# A nanobody against an archaeal zinc-finger protein

The target is a transcription factor zinc-finger domain-containing protein from Archaea.

Target sequence: MTTKSLTPEEFEEFLRIGRHVVESEHKQMPRVCPHCGGKMIFKLQSLVKEPEPGDVLVYECDTCGEKVERFFAFPEEYARYFKRSQEEQH

Starting nanobody, numbered sequentially rather than by an antibody scheme: DVQLQASGGGSVQAGGSLRLSCVASQNILRFFYMGWYRQVPGSQRERVALIMSEYVSYAGSVEGRFTISRDNAKNSIYLQMNNLKPEDSAVYYCRAEGSRDYWGQGTQVTVSS

Here is the predicted structure of the unmutated complex.
């Protein structure tokens, strides 16, 4: 299976897009606990590929332990890098 | 916490080959971009090779001579270095980037003419 080469500039653009995606995901998570008003703390980020590429983020209240879990599908310009694995299976 | 252990450095004559290995302490390869950097005393760390998913990127000075690869089952990346030149002499560092930036301790490569 042939690994695909990106120029240094293309690779840097991929990294830049990914960082913006992750920043946007975190901005959409609650900072105040919906149960008790305490502070929500980032706990986990997991990459998932099925049924579509994206991140699952988990924040947890540092006071009462309430958890908020949300899925964020990747925008198409970023998701394309992860969909290629499935195309190669066919 | 993630720890990276680089190994495989050594001394070789010009034209020789070495294979570097970097083992991660956790299964972080699915999200992290990983790669190899090198540094000569008094200079900035230079990007050598990066890998993420099925994509790779090489510095122009090593393209065609070096090959980065990944083994997810072993939580490892590798750098196969062929046709080594004295200019390739440096400390080689493994890097993984995710929510945080992780660096290995480095492994010395010395190429004699």
């Amino acid at each position: 299976m042939t690994t695909k080469s990106l120029t240094p500039e293309e690779f840097e653009e991929f990294l830049r897009i990914g960082r913006h995606v992750v920043e946007s995901e975190h901005k959409q998570m609650p900072r105040v606990c919906p149960h008790c008003g305490g502070k929500m703390i980032f706990k986990l980020q997991s990459l998932v590929k099925e049924p579509e590429p994206g991140d699952v983020l988990v924040y947890e209240c540092d006071t009462c332990g309430e958890k908020v879990e949300r899925f964020f599908a990747f925008p198409e310009e970023y998701a394309r890098y992860f969909k290629r694995s499935q195309e190669e299976q066919h | 916490d993630v720890q990276l252990q680089a190994s495989g450095g050594g001394s070789v004559q010009a034209g020789g080959s070495l294979r570097l290995s970097c083992v991660a302490s956790q299964n972080i390869l699915r999200f992290f971009y990983m790669g190899w950097y090198r540094q000569v005393p008094g200079s900035q760390r230079e990007r050598v090779a990066l890998i993420m998913s099925e994509y790779v990127s090489y510095a122009g000075s090593v393209e065609g001579r070096f090959t980065i690869s990944r083994d997810n089952a072993k939580n490892s990346i590798y750098l196969q270095m062929n046709n080594l030149k004295p200019e390739d002499s440096a400390v080689y560092y493994c890097r993984a980037e995710g929510s945080r930036d992780y660096w290995g301790q480095g492994t010395q490569v010395t190429v004699s003419s």

All structures and outcomes here are computed predictions of the binding interface, not measurements.

## CDR2 and the target's hydrophobic face

The first mutant changes binder serine 57 to glutamine, and its predicted grip on the target neither tightens nor loosens. Neither it nor the starting nanobody can be placed reliably on the target, so there are no contacts to compare. Ser57 stays.

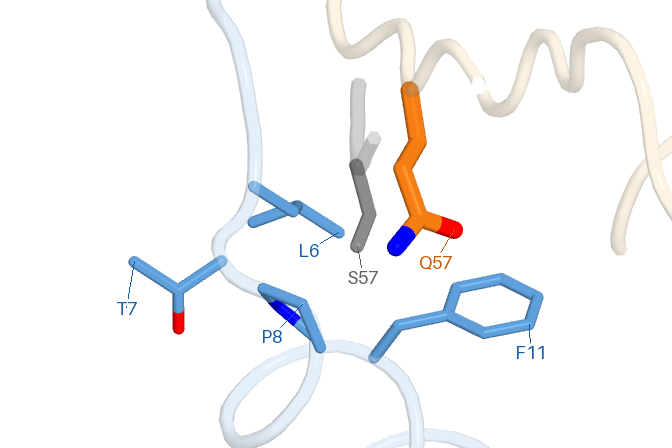
Serine 57 to glutamine, with the old side chain in gray, the new one in orange, and target Leu6, Thr7, Pro8 and Phe11 in blue. The close-ups each come from a single predicted structure, whose polar contacts are dashed; the discussion ignores those that don't recur across predictions.

If serine 53 is changed to leucine, binding is expected to improve. The nanobody now takes a definite position, with Leu53 against target Phe82. Replacing a small hydroxyl group with a branched hydrocarbon plausibly gives CDR2 a hydrophobic foothold on that ring. This mutant becomes the best design so far.

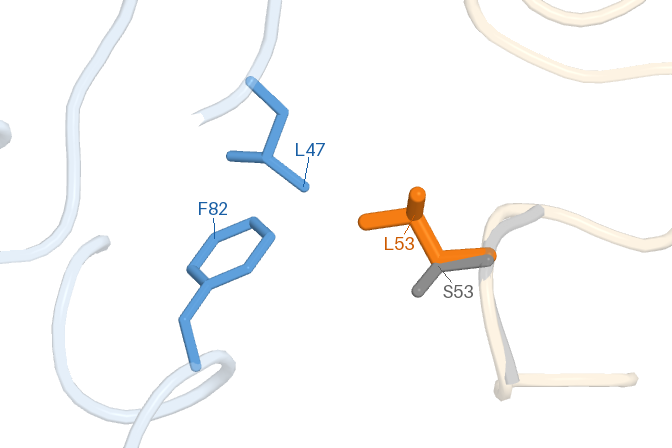
Serine 53 to leucine near target Leu47 and Phe82, with the old binder laid onto the new pose.

For tyrosine 55 to glycine, the computed result is a large loss relative to the best design so far. Tyr55 lies against target Lys4, Leu6, Phe14 and Tyr81, and hydrogen-bonds to the backbone of Tyr81. With glycine, the nanobody has no dependable placement. The substitution probably empties a hydrophobic site and may make the loop more flexible, and it is discarded.

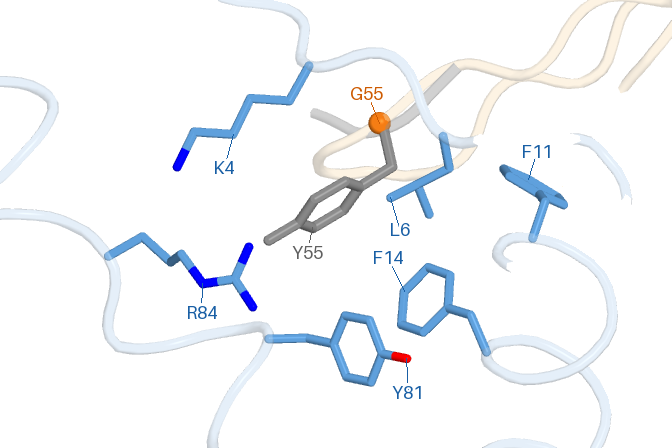
Tyrosine 55 to glycine, laid onto the earlier design's pose, near target Lys4, Leu6, Phe14 and Tyr81.

Changing methionine 52 to histidine renders the binder far more potent in predicted binding. Both side chains touch target Phe11, Phe14 and Leu15. Nearby, binder Tyr55 gains contact with target Phe11, while binder Glu54 loses a salt bridge to target Lys4. A rigid ring may sit better among the phenylalanines than a flexible chain, though the contacts hardly explain the size of the gain. His52 is carried forward.

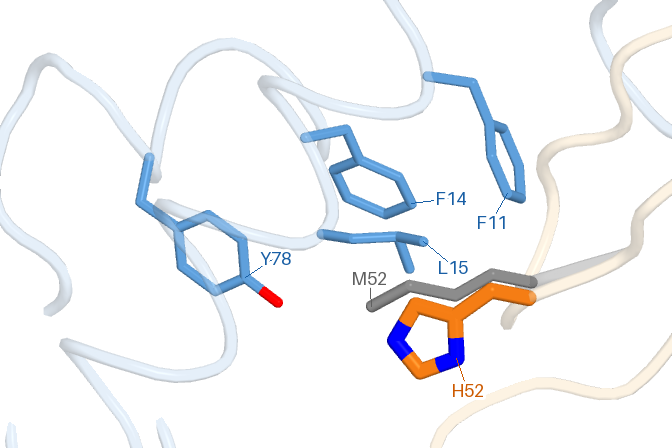
Methionine 52 to histidine among target Phe11, Phe14, Leu15 and Tyr78.

When glutamate 54 is changed to aspartate, modelled binding is essentially unchanged. Either residue makes a backbone-to-backbone hydrogen bond with target Lys4 and a salt bridge with target Lys49, so the shorter acid apparently reaches far enough. Glu54 stays.

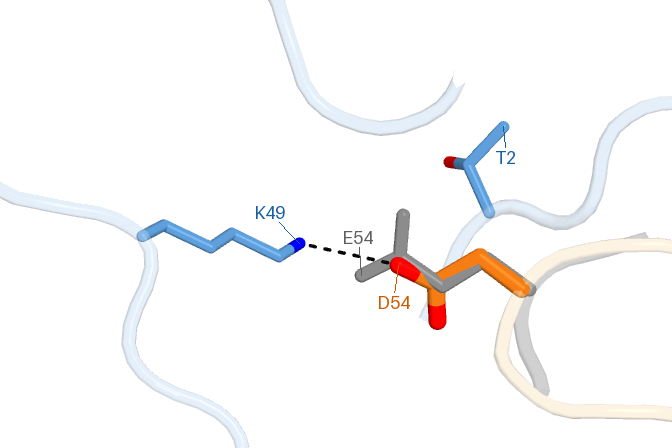
Glutamate 54 to aspartate beside target Thr2 and Lys49.

The leucine 53 to phenylalanine mutant is predicted to preserve affinity. The ring keeps the contact with target Phe82 and adds target Leu47, but the salt bridge from binder Glu54 to target Lys49 disappears. The two effects may cancel, and Leu53 is retained.

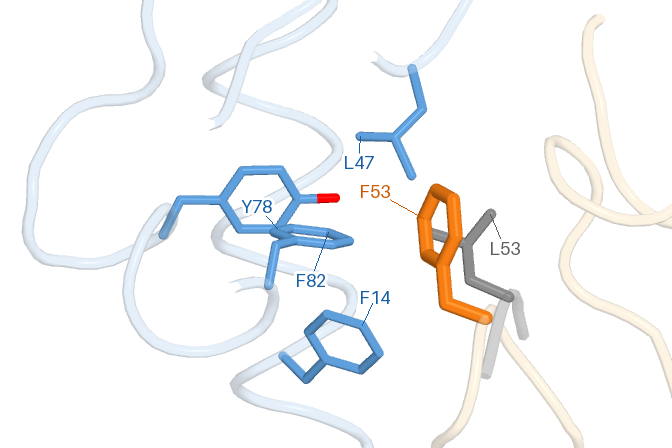
Leucine 53 to phenylalanine near target Phe14, Leu47, Tyr78 and Phe82.

With tyrosine 58 changed to asparagine, the computed grip stays about the same. Tyrosine only grazes target Ser5, Leu6 and Pro8, and asparagine brushes Pro8 alone. Such peripheral contacts seem to contribute little, and the substitution is not kept.

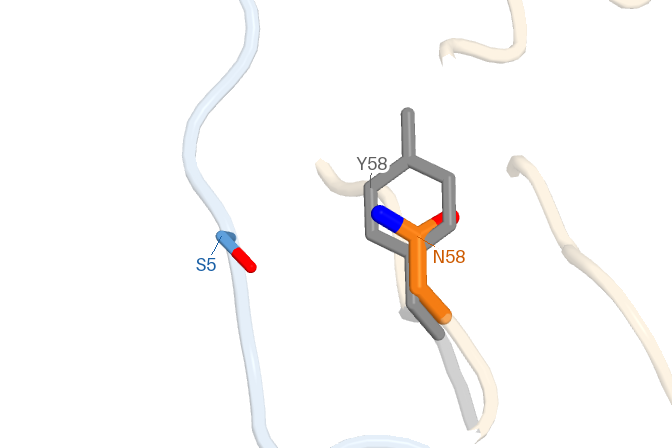
Tyrosine 58 to asparagine beside target Ser5.

If tyrosine 55 is changed to valine, predicted binding improves. Valine gives up target Tyr81, including the hydrogen bond, but still nestles against target Lys4, Leu6, Phe11 and Phe14. Elsewhere, binder Leu29 gains a backbone hydrogen bond with target Gln45, binder Phe32 reaches target Val22, and binder His52 hydrogen-bonds to target Tyr78. Valine may supply the hydrophobic bulk that glycine lacks while letting the nanobody settle more closely than tyrosine does. Val55 joins the best design so far.

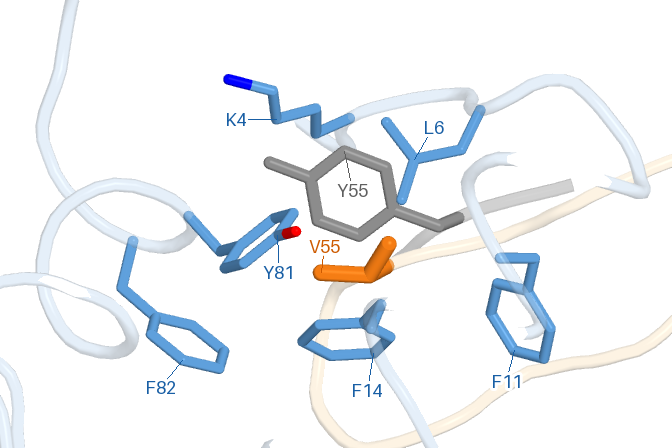
Tyrosine 55 to valine among target Lys4, Leu6, Phe11, Phe14, Tyr81 and Phe82.

## CDR3, CDR1 and the flanks of CDR2

For serine 99 to phenylalanine, in CDR3, the result is a loss of predicted binding. Neither residue makes lasting contact with the target, yet binder Leu29 loses its backbone bond with target Gln45, and binder Phe32 leaves target Val22. The effect appears indirect, perhaps because the bulky ring disturbs CDR1. Ser99 stays.

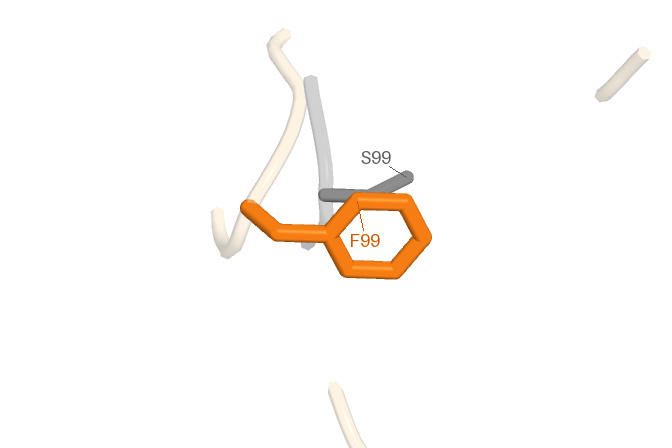
Serine 99 to phenylalanine, with the old binder laid onto the new pose and no target residue near enough to draw.

Combining tyrosine 33 to methionine with serine 99 to phenylalanine renders the modelled binder far less potent. In CDR1, Met33 keeps the tyrosine's contact with target Leu15 and adds target Phe11, while Phe99 again finds no steady partner. However, binder Phe32 comes away from target Leu15 and Gly18, and the backbone bond between binder Leu29 and target Gln45 is lost. Phe99 alone costs less, which suggests that Met33 adds to the damage in this pairing. Neither is kept.

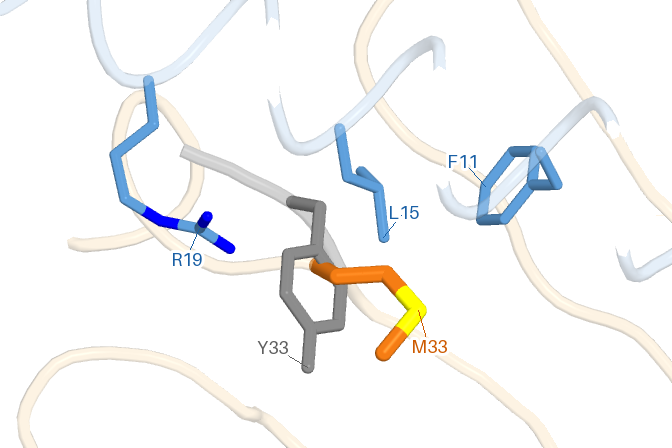
Tyrosine 33 to methionine near target Phe11, Leu15 and Arg19.

When leucine 29 to serine and serine 57 to aspartate are introduced together, predicted binding is greatly weakened. Beforehand, Leu29 pairs with the backbone of target Gln45, while Ser57 touches target Phe11 and hydrogen-bonds to the backbone of target Leu6 and Thr7. Afterward, no reliable complex emerges. A carboxylate could be a poor replacement for a hydroxyl held between backbone and an aromatic ring, but the two substitutions cannot be judged separately. Both are dropped.

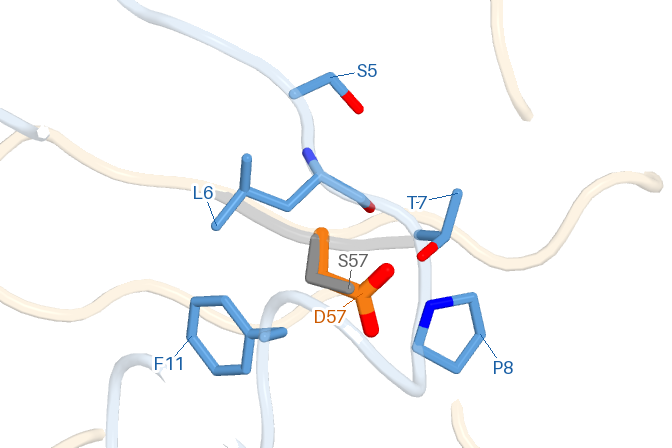
Serine 57 to aspartate beside target Ser5, Leu6, Thr7, Pro8 and Phe11.

The mutant pairing leucine 29 to methionine with leucine 50 to phenylalanine is predicted to lower affinity. Met29 lacks the backbone bond with target Gln45 and makes no lasting contact in its place. Phe50 rests on target Phe11 as leucine does, gaining no new partner for its extra bulk. Either substitution could be responsible, and both leucines stay.

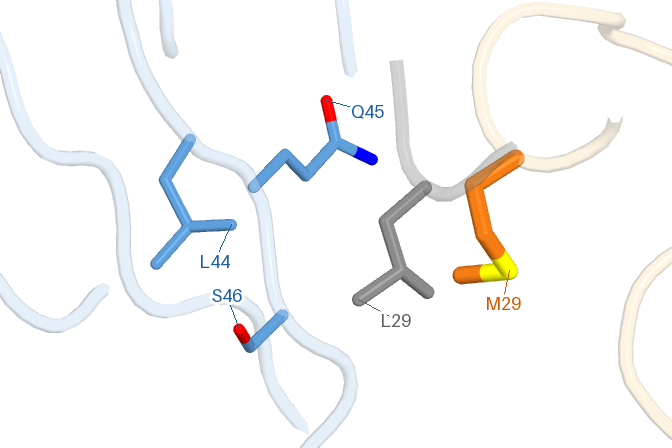
Leucine 29 to methionine beside target Leu44, Gln45 and Ser46.

## The target helix at Phe14 and strand at Gln45

With histidine 52 changed to tyrosine, the predicted grip tightens. Tyr52 remains against target Phe14 and Leu15 and hydrogen-bonds to target Gln45 instead of Tyr78. It loses contact with target Phe11, and binder Phe32 loses target Val22. The longer aromatic side chain may more than repay these losses by spanning two surfaces, with its ring on the helix and its hydroxyl at the strand. Tyr52 is carried forward.

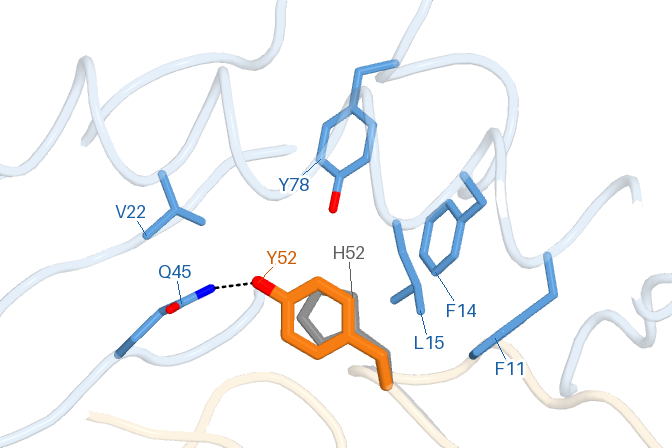
Histidine 52 to tyrosine among target Phe11, Phe14, Leu15, Gln45 and Tyr78.

If valine 55 is returned to tyrosine, binding is expected to weaken. Tyrosine recovers target Lys4 and Tyr81, with the hydrogen bond, but lacks the contact valine now makes with target Phe82. Binder Leu53 and Glu54 both lose target Leu47, and binder Ser57 loses its bond to the backbone of target Thr7. The large ring seems to win its own contacts at its neighbors' expense, so Val55 stays.

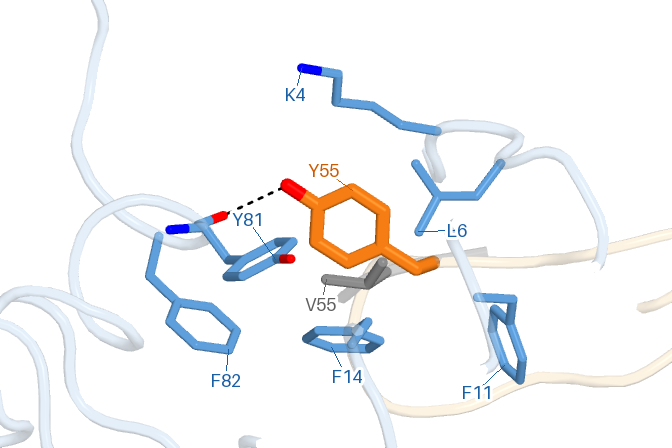
Valine 55 to tyrosine among target Lys4, Leu6, Phe11, Phe14, Tyr81 and Phe82.

For leucine 29 to glutamine together with glutamate 54 to aspartate, the computed result is a gain over the best design so far. Gln29 keeps the backbone pairing with target Gln45, lies against target Leu44, and adds hydrogen bonds to target Ser46 and the Gln45 backbone. Asp54 keeps the Lys4 backbone bond, Leu47 contact and Lys49 salt bridge on the target, though it no longer presses against Lys49. Aspartate alone makes little difference in an earlier design, so the glutamine amide is the likelier source of the gain, although it is not tested alone. Both are kept.

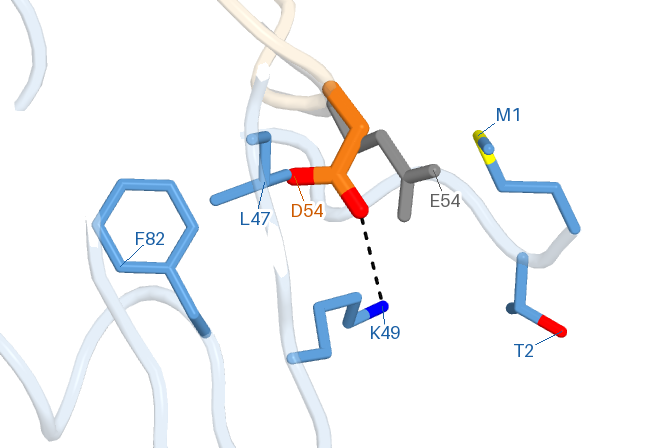
Glutamate 54 to aspartate near target Met1, Thr2, Leu47, Lys49 and Phe82.

Changing phenylalanine 32 to valine and tyrosine 52 to isoleucine renders the binder far less potent in the prediction. Phe32 covers target Leu15, Gly18 and Arg19, whereas Val32 holds no steady contact. Ile52 touches target Phe11 and Phe14 but loses Leu15 and the hydrogen bond to Gln45. Binder Gln29 also loses its hydrogen bonds to target Gln45 and Ser46. Removing both rings plausibly loosens the hold on helix and strand together, though the share of each is unknown. Neither substitution is kept.

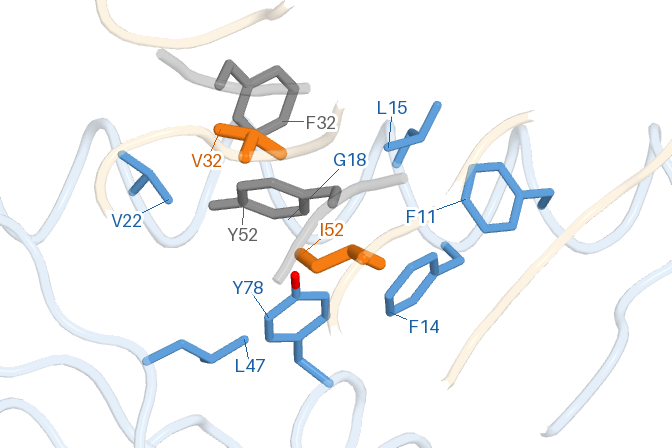
Tyrosine 52 to isoleucine and phenylalanine 32 to valine near target Phe11, Phe14, Leu15, Gly18 and Val22.

## The whole interface

The best design overall carries Gln29, Tyr52, Leu53, Asp54 and Val55. It is predicted to bind far better than the starting nanobody, and its interface is modelled with confidence.

Final sequence: DVQLQASGGGSVQAGGSLRLSCVASQNIQRFFYMGWYRQVPGSQRERVALIYLDVVSYAGSVEGRFTISRDNAKNSIYLQMNNLKPEDSAVYYCRAEGSRDYWGQGTQVTVSS

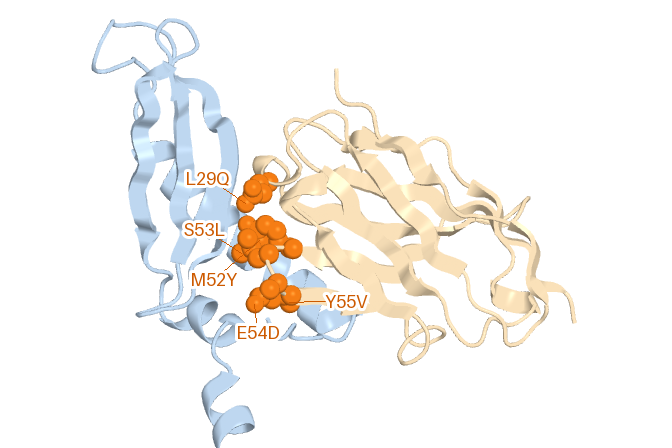
The final complex, with the target in pale blue, the binder in pale orange and the side chains that differ from the start as orange spheres.

The predictions favor a CDR2 that covers target Leu6, Phe11, Phe14, Leu15, Leu47 and Phe82 with well-sized side chains. That means a ring at binder position 52, preferably tyrosine, a hydrophobic residue such as leucine or phenylalanine at 53, and compact valine at 55. Binder residues 54, 56 and 57 hydrogen-bond to the target's N-terminal backbone, and either acid at 54 can pair with target Lys49.

In CDR1, the favored design keeps aromatic Phe32 and Tyr33 on the target helix around Leu15, while Gln29 and Arg30 hydrogen-bond along the target strand from Phe42 to Ser46. Salt bridges from binder Arg47 to target Glu12 and from binder Glu97 to target Arg19 also appear, though no mutant probes them.

The predictions disfavor glycine at binder position 55, and more mildly tyrosine there or phenylalanine at 99. With less certainty, because the substitutions come in pairs, they also argue against removing the rings at 32, 33 and 52, and against aspartate at 57, phenylalanine at 50, and serine or methionine at 29.